# Mutational analysis of a minibinder against the ribonuclease P protein

An arginine on a strand of the target, the protein component of bacterial ribonuclease P, meets two helices of a 63-residue minibinder at once, pairing with a glutamate on one and lying against an isoleucine on the other.

Target sequence: MTGPRGERPNRFATAERLRTDREFREVVRRGERLTTPHYTVYRDSPGGGKRQVGVSAGKRAGGAVARNRTKRLLREFYRLHKDAFPAGTRTAIVVRKPPEGAALSTVCAELLPAMRRRWGGNEVLHEQKHPGNAPCGHENSSSAS

Starting binder: YRFPEEERKILFEMIDYAERESSALGPAAAELREMLETGEGSKEELLLAKDIFLSLYDIFIDN

Predicted starting complex, target first:
């Protein structure tokens, strides 16, 4: 009786979402702010083992179709790059304006380097690497831009 | 840089309202108020502070 189960290892589970306006507002109020050309990212660190992410776009971020598409791309960005969202943190992403021709690669190129520079530590990865300097993020940044 | 007087008046009114109605806007409102009052910062920094504040206003107050 091996019915279809539909497993998806890189999912955005409901528990990983900021589930209420109150939670989103708390992160915006309390968190550190990171600004990129199209987004504002807020992050606080209440601790524990969970990570939560929420995305929001008001009317100034475009029509409903553009807003919903951008929010979907941001959720996909989270699913593919969960290592940029440490356990114990809450992250709120505000779309200030959708980029022209937005695609997943566009979102990644804008957000990932900025988030890694501001909040990303290389402490664990660098300390575990003995064979020289080649892995210092050169490969990971080649798909940015 | 300084916005025109009409825009400044509107922005201060929005800042006052936002601080009363939504604690989430507090930091963005305070930053924009400080820049408007002191004149410190570049034109680009002032425009960004306004953009951040207005985006949050749209989300939390105007829907």

That arginine is R33, and its binder partners are E31 on helix 2 and I52 on helix 3. Further along helix 3, binder L56, I59 and F60 cover a largely nonpolar surface that includes target F24, V28, Y42 and V94, while binder D51 and D58 face the target's basic K59, R60 and R96. All structures and binding effects described here are computed rather than measured.

## 1. A49Y

A49Y is predicted to be helpful and enters the working design. On binder helix 3, A49 has no stable contact with the target, whereas tyrosine grazes target R33. Binder F60 also gains a backbone hydrogen bond to target R25, so the benefit may be partly indirect.

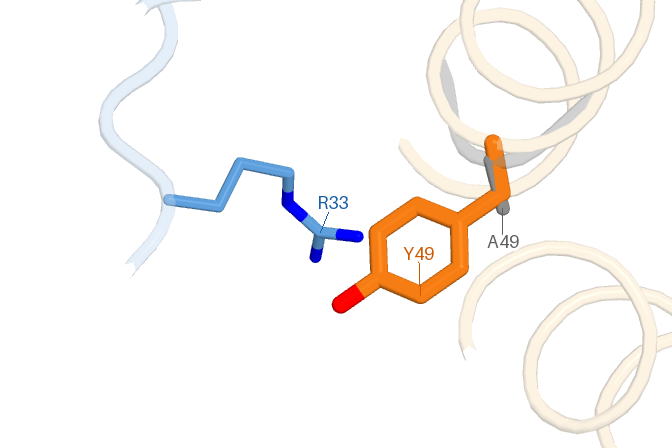
A49Y beside target R33, with the old side chain in gray, the new one in orange and the target residue in blue. Dashes in these pictures mark polar contacts in a single prediction; only those that persist from model to model count as bonds in the text.

## 2. E31Y+F60T

With E31Y+F60T, predicted binding is far weaker. The mutations remove the charge that pairs with target R33 and the ring that rests on target F24, R25 and V28. The variant cannot be placed reliably, and either loss could be responsible.

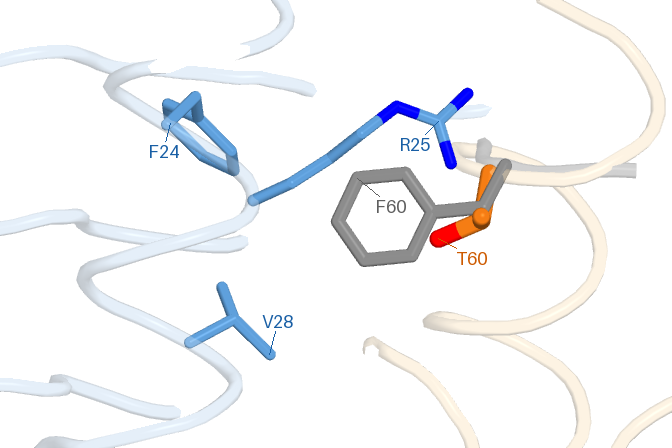
F60T overlaid on the earlier pose, with target F24, R25 and V28.

## 3. P27R

The P27R variant is predicted to bind much worse. Proline on binder helix 2 brushes target R29, but arginine finds no lasting partner in this variant. Although binder F60 gains contact with target R29, binder A24, L56 and D58 lose their packing on target R25, V28 and G58, respectively, which may account for the decline.

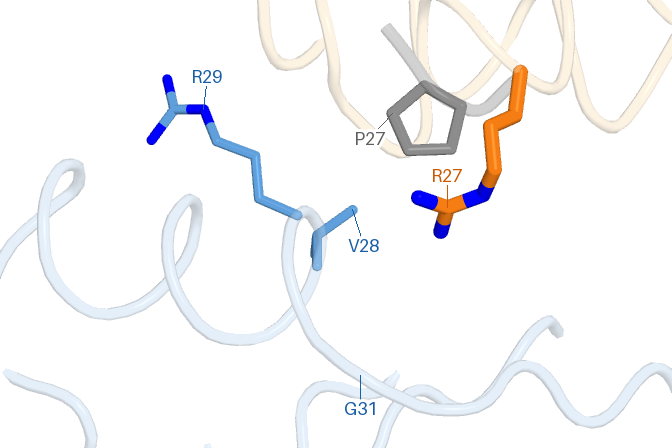
P27R with target V28, R29 and G31.

## 4. L48F+I52H

L48F+I52H is expected to reduce affinity sharply. On binder helix 3, L48 lightly touches target T35 and R96, and I52 sits against target R33 and T35. Rings may fit this surface less well than aliphatic side chains, but the variant has no dependable pose to confirm that or to separate the mutations.

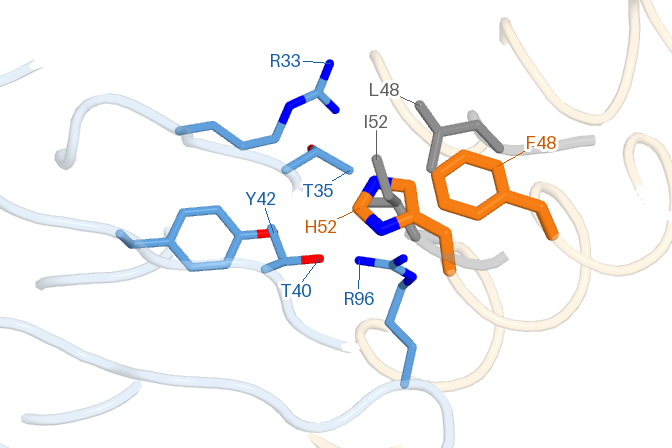
L48F+I52H with target R33, T35, T40, Y42 and R96.

## 5. L54A

Predicted binding is weaker with L54A. Both side chains reach from binder helix 3 to target R60, but alanine probably covers less of the arginine's hydrocarbon stem.

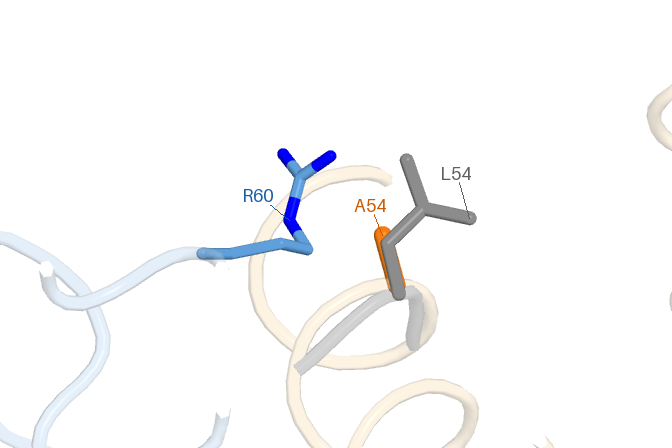
L54A beside target R60.

## 6. F60Y

F60Y is predicted to be very harmful. Adding a single hydroxyl to the ring that meets target F24, R25 and V28 leaves the binder without a reliable placement. This patch may lack either the room or a hydrogen-bonding partner for the polar group.

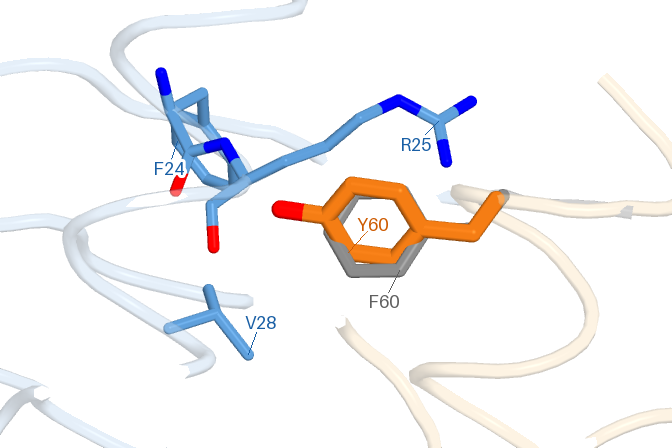
F60Y overlaid on the earlier pose, with target F24, R25 and V28.

## 7. G41A+L48E

G41A+L48E is predicted to bind far worse. Binder position 41, in a loop, has no consistent target contact before or after. Position 48 trades light contact with target T35 and R96 for packing against target R33, and binder F60 loses its backbone hydrogen bond to target R25. This variant alone cannot apportion the effect.

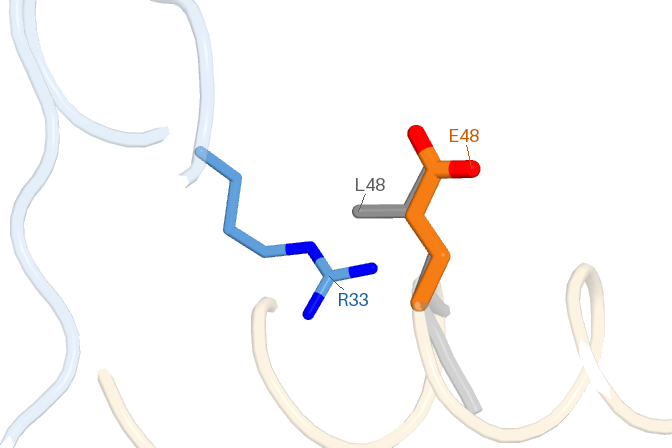
L48E beside target R33, with the old binder overlaid on the new pose.

## 8. F60L

A large loss of affinity is expected from F60L. Leucine contacts target D21 instead of F24, R25 and V28, and the binder shifts. Its E31 switches from target R33 to R29, while its I52 and L56 leave target R33 and Y42. New contacts from binder L48 and D51 apparently do not compensate, suggesting that the phenyl ring's shape matters as well as its hydrophobicity.

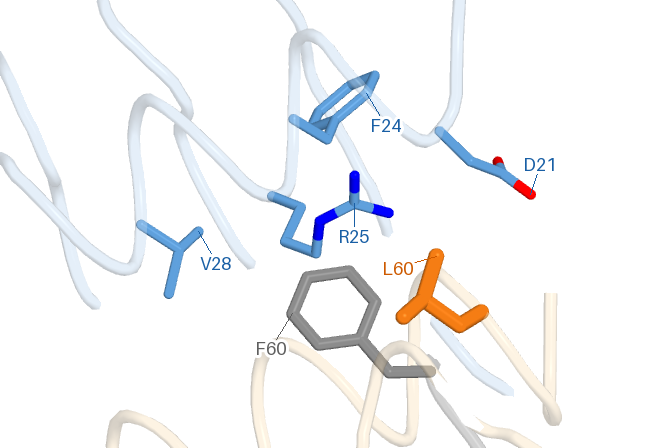
F60L with target D21, F24, R25 and V28.

## 9. L48E

L48E alone is predicted to be strongly harmful, so the decline in variant 7 does not require G41A. Glutamate again lies against target R33, and the pose moves. Binder D51 takes over the R33 salt bridge as binder E31 turns to target R29. Binder S55 gains a hydrogen bond to target Y42, but binder I52 and L56 lose their packing on R33 and Y42. The added acid may disturb the existing arrangement around this arginine.

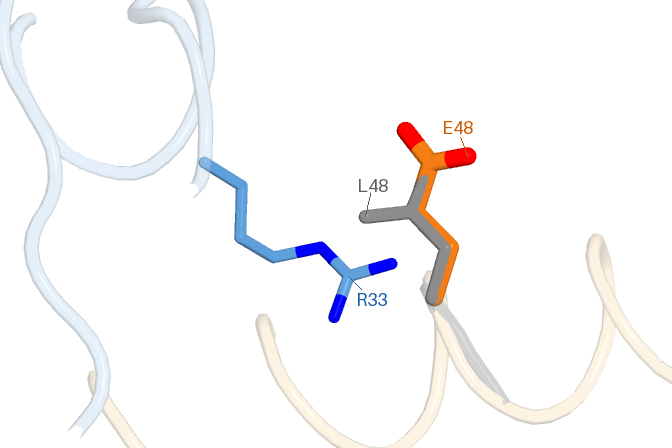
L48E and target R33, with the old binder superimposed on the new pose.

## 10. L54W

L54W makes predicted binding much weaker. Tryptophan keeps leucine's contact with target R60, but binder D58, one helical turn away, loses its packing on target K59 and its hydrogen bond to that residue's backbone. The bulky indole may crowd this part of the interface.

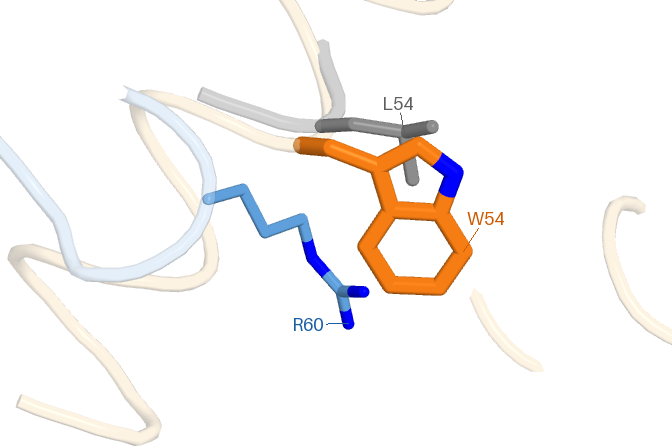
L54W beside target R60.

## 11. A24Y

A24Y is expected to reduce affinity greatly. Alanine on binder helix 2 rests against target R25, and tyrosine extends the contact to target E26 and R29. The broader contact does not explain the loss.

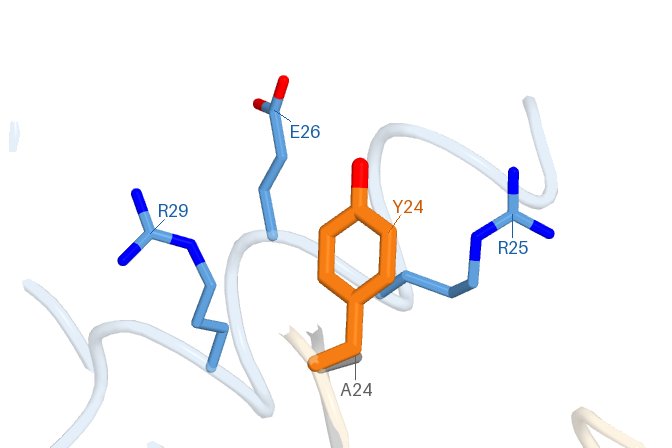
A24Y with target R25, E26 and R29.

## 12. P27R+A29S

P27R+A29S is predicted to bind better, and both mutations join A49Y in the working design. Where proline only brushes target R29, binder R27 donates hydrogen bonds to the backbone of target V28 and G31. These apparently outweigh the nearby positive charge of target R33 and the lost contact between binder D58 and target K59.

Binder position 29 has no stable target contact as either residue, yet A29S is the only difference from variant 3. Serine may help helix 2 present the arginine, although its effect without P27R is untested.

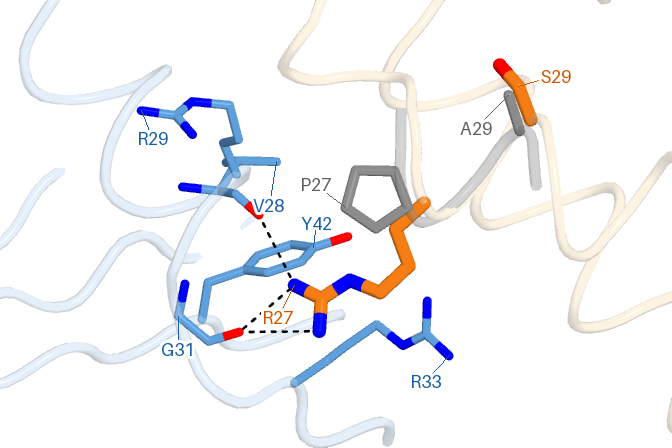
P27R+A29S with target V28, R29, G31, R33 and Y42.

## 13. E31W+I52E

Against the updated working design, E31W+I52E is predicted to be very harmful. Both new side chains lie against target R33, whose salt bridge passes from binder position 31 to 52. Binder E52 also hydrogen-bonds to target Y42, and binder R27 reaches the backbone of target R29. These contacts offer no clear explanation, though burying a carboxylate in place of isoleucine may be costly.

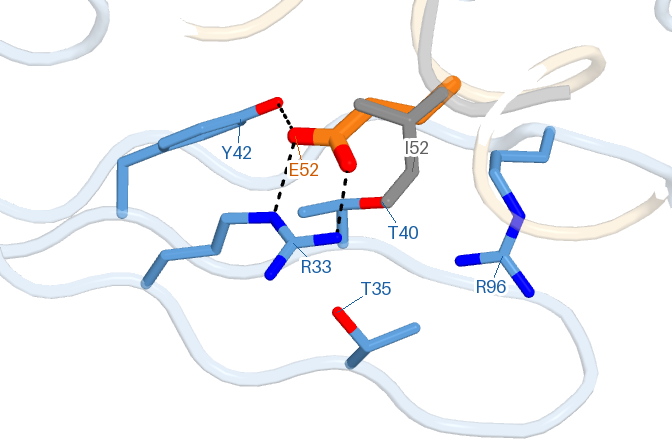
I52E with target R33, T35, T40, Y42 and R96.

## 14. R27Y+D51Q

Predicted binding is far weaker for R27Y+D51Q. Tyrosine gives up the arginine's hydrogen bonds to target V28 and G31. Binder D51 forms a salt bridge with target K97 in the working design, whereas neutral glutamine only skims target R96, and binder S55 loses its packing there. Either mutation could contribute.

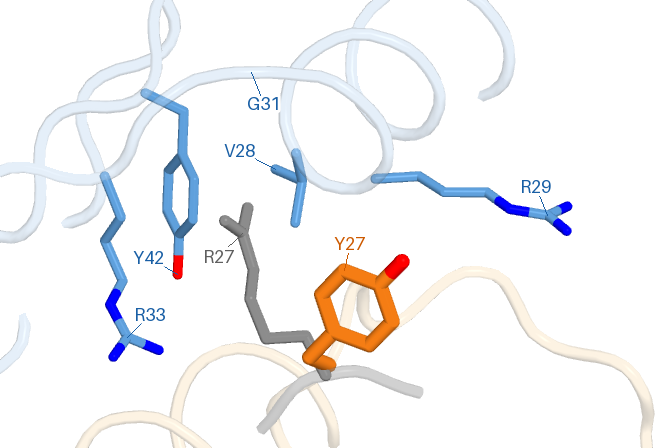
R27Y with target V28, R29, G31, R33 and Y42.

## 15. L48D+D51E

L48D+D51E is predicted to bind much worse. Both acids form salt bridges with target R96, while the bridge to target K97 gives way to packing. The binder moves, bringing its Y17 and S22 to target R29 but separating its A24 from target R25 and its R27 from target V28 and G31. The new charge pairs seem not to repay those losses.

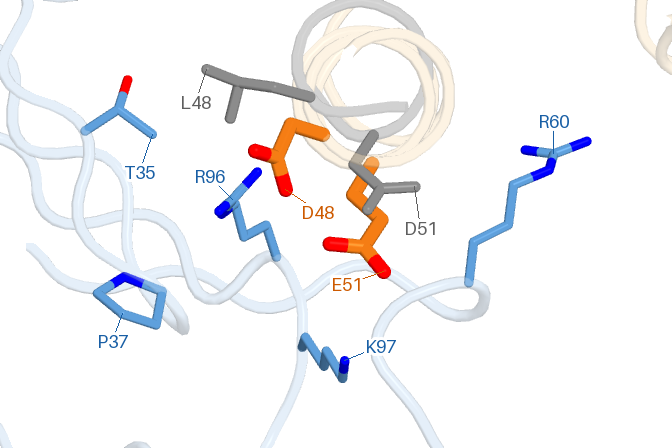
L48D+D51E with target T35, P37, R60, R96 and K97.

## 16. I52W+F60L

I52W+F60L is expected to reduce affinity severely. It replaces the side chains lying against target R33 and target F24, R25 and V28, and no trustworthy pose emerges. F60L alone is predicted to be very harmful in variant 8, so the tryptophan's share is unknown.

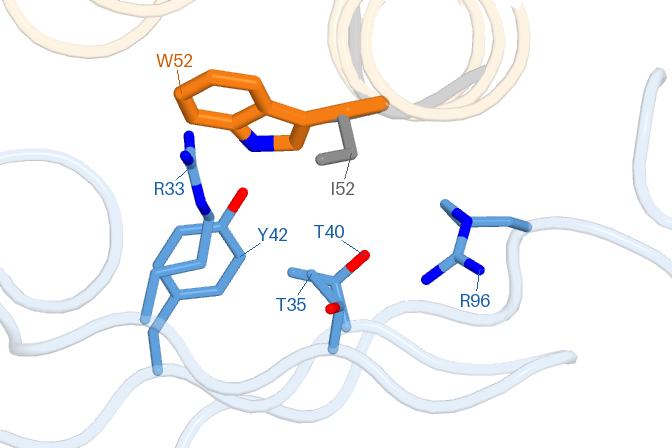
I52W overlaid on the earlier pose, with target R33, T35, T40, Y42 and R96.

## What the target wants from a binder

The best design is variant 12, which carries P27R+A29S+A49Y and is predicted to bind far better than the starting binder, with a confidently modelled interface.

Final binder: YRFPEEERKILFEMIDYAERESSALGRASAELREMLETGEGSKEELLLYKDIFLSLYDIFIDN

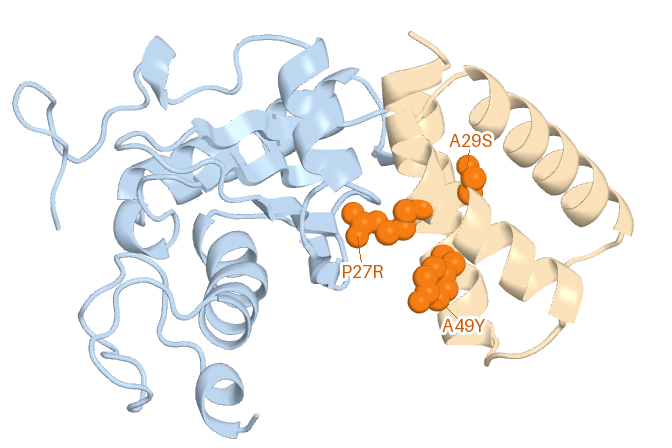
The final complex, with the target in pale blue, the binder in pale orange and the side chains of P27R, A29S and A49Y as orange spheres.

The predictions favor a nonpolar face on binder helix 3, with phenylalanine at 60 against target F24, R25 and V28, and medium-sized leucine at 54 against target R60. Binder L56, D58 and I59 extend the interface but are untested. Binder E31 and I52 at target R33, and binder D51 at target K97, appear worth keeping as two acids and an aliphatic side chain, although the evidence comes only from paired mutations. The predictions also favor tyrosine at binder position 49, small alanine at 24, and an arginine at 27 that bonds to the target backbone, provided serine accompanies it at 29.

On the binder, they disfavor tyrosine or leucine at 60, alanine or tryptophan at 54, tyrosine at 24 and glutamate at 48. Although the site is rich in basic residues, every variant that places an acid at a new position is predicted to bind much worse, so preserving the existing packing and charge pairs appears more useful than adding negative charge.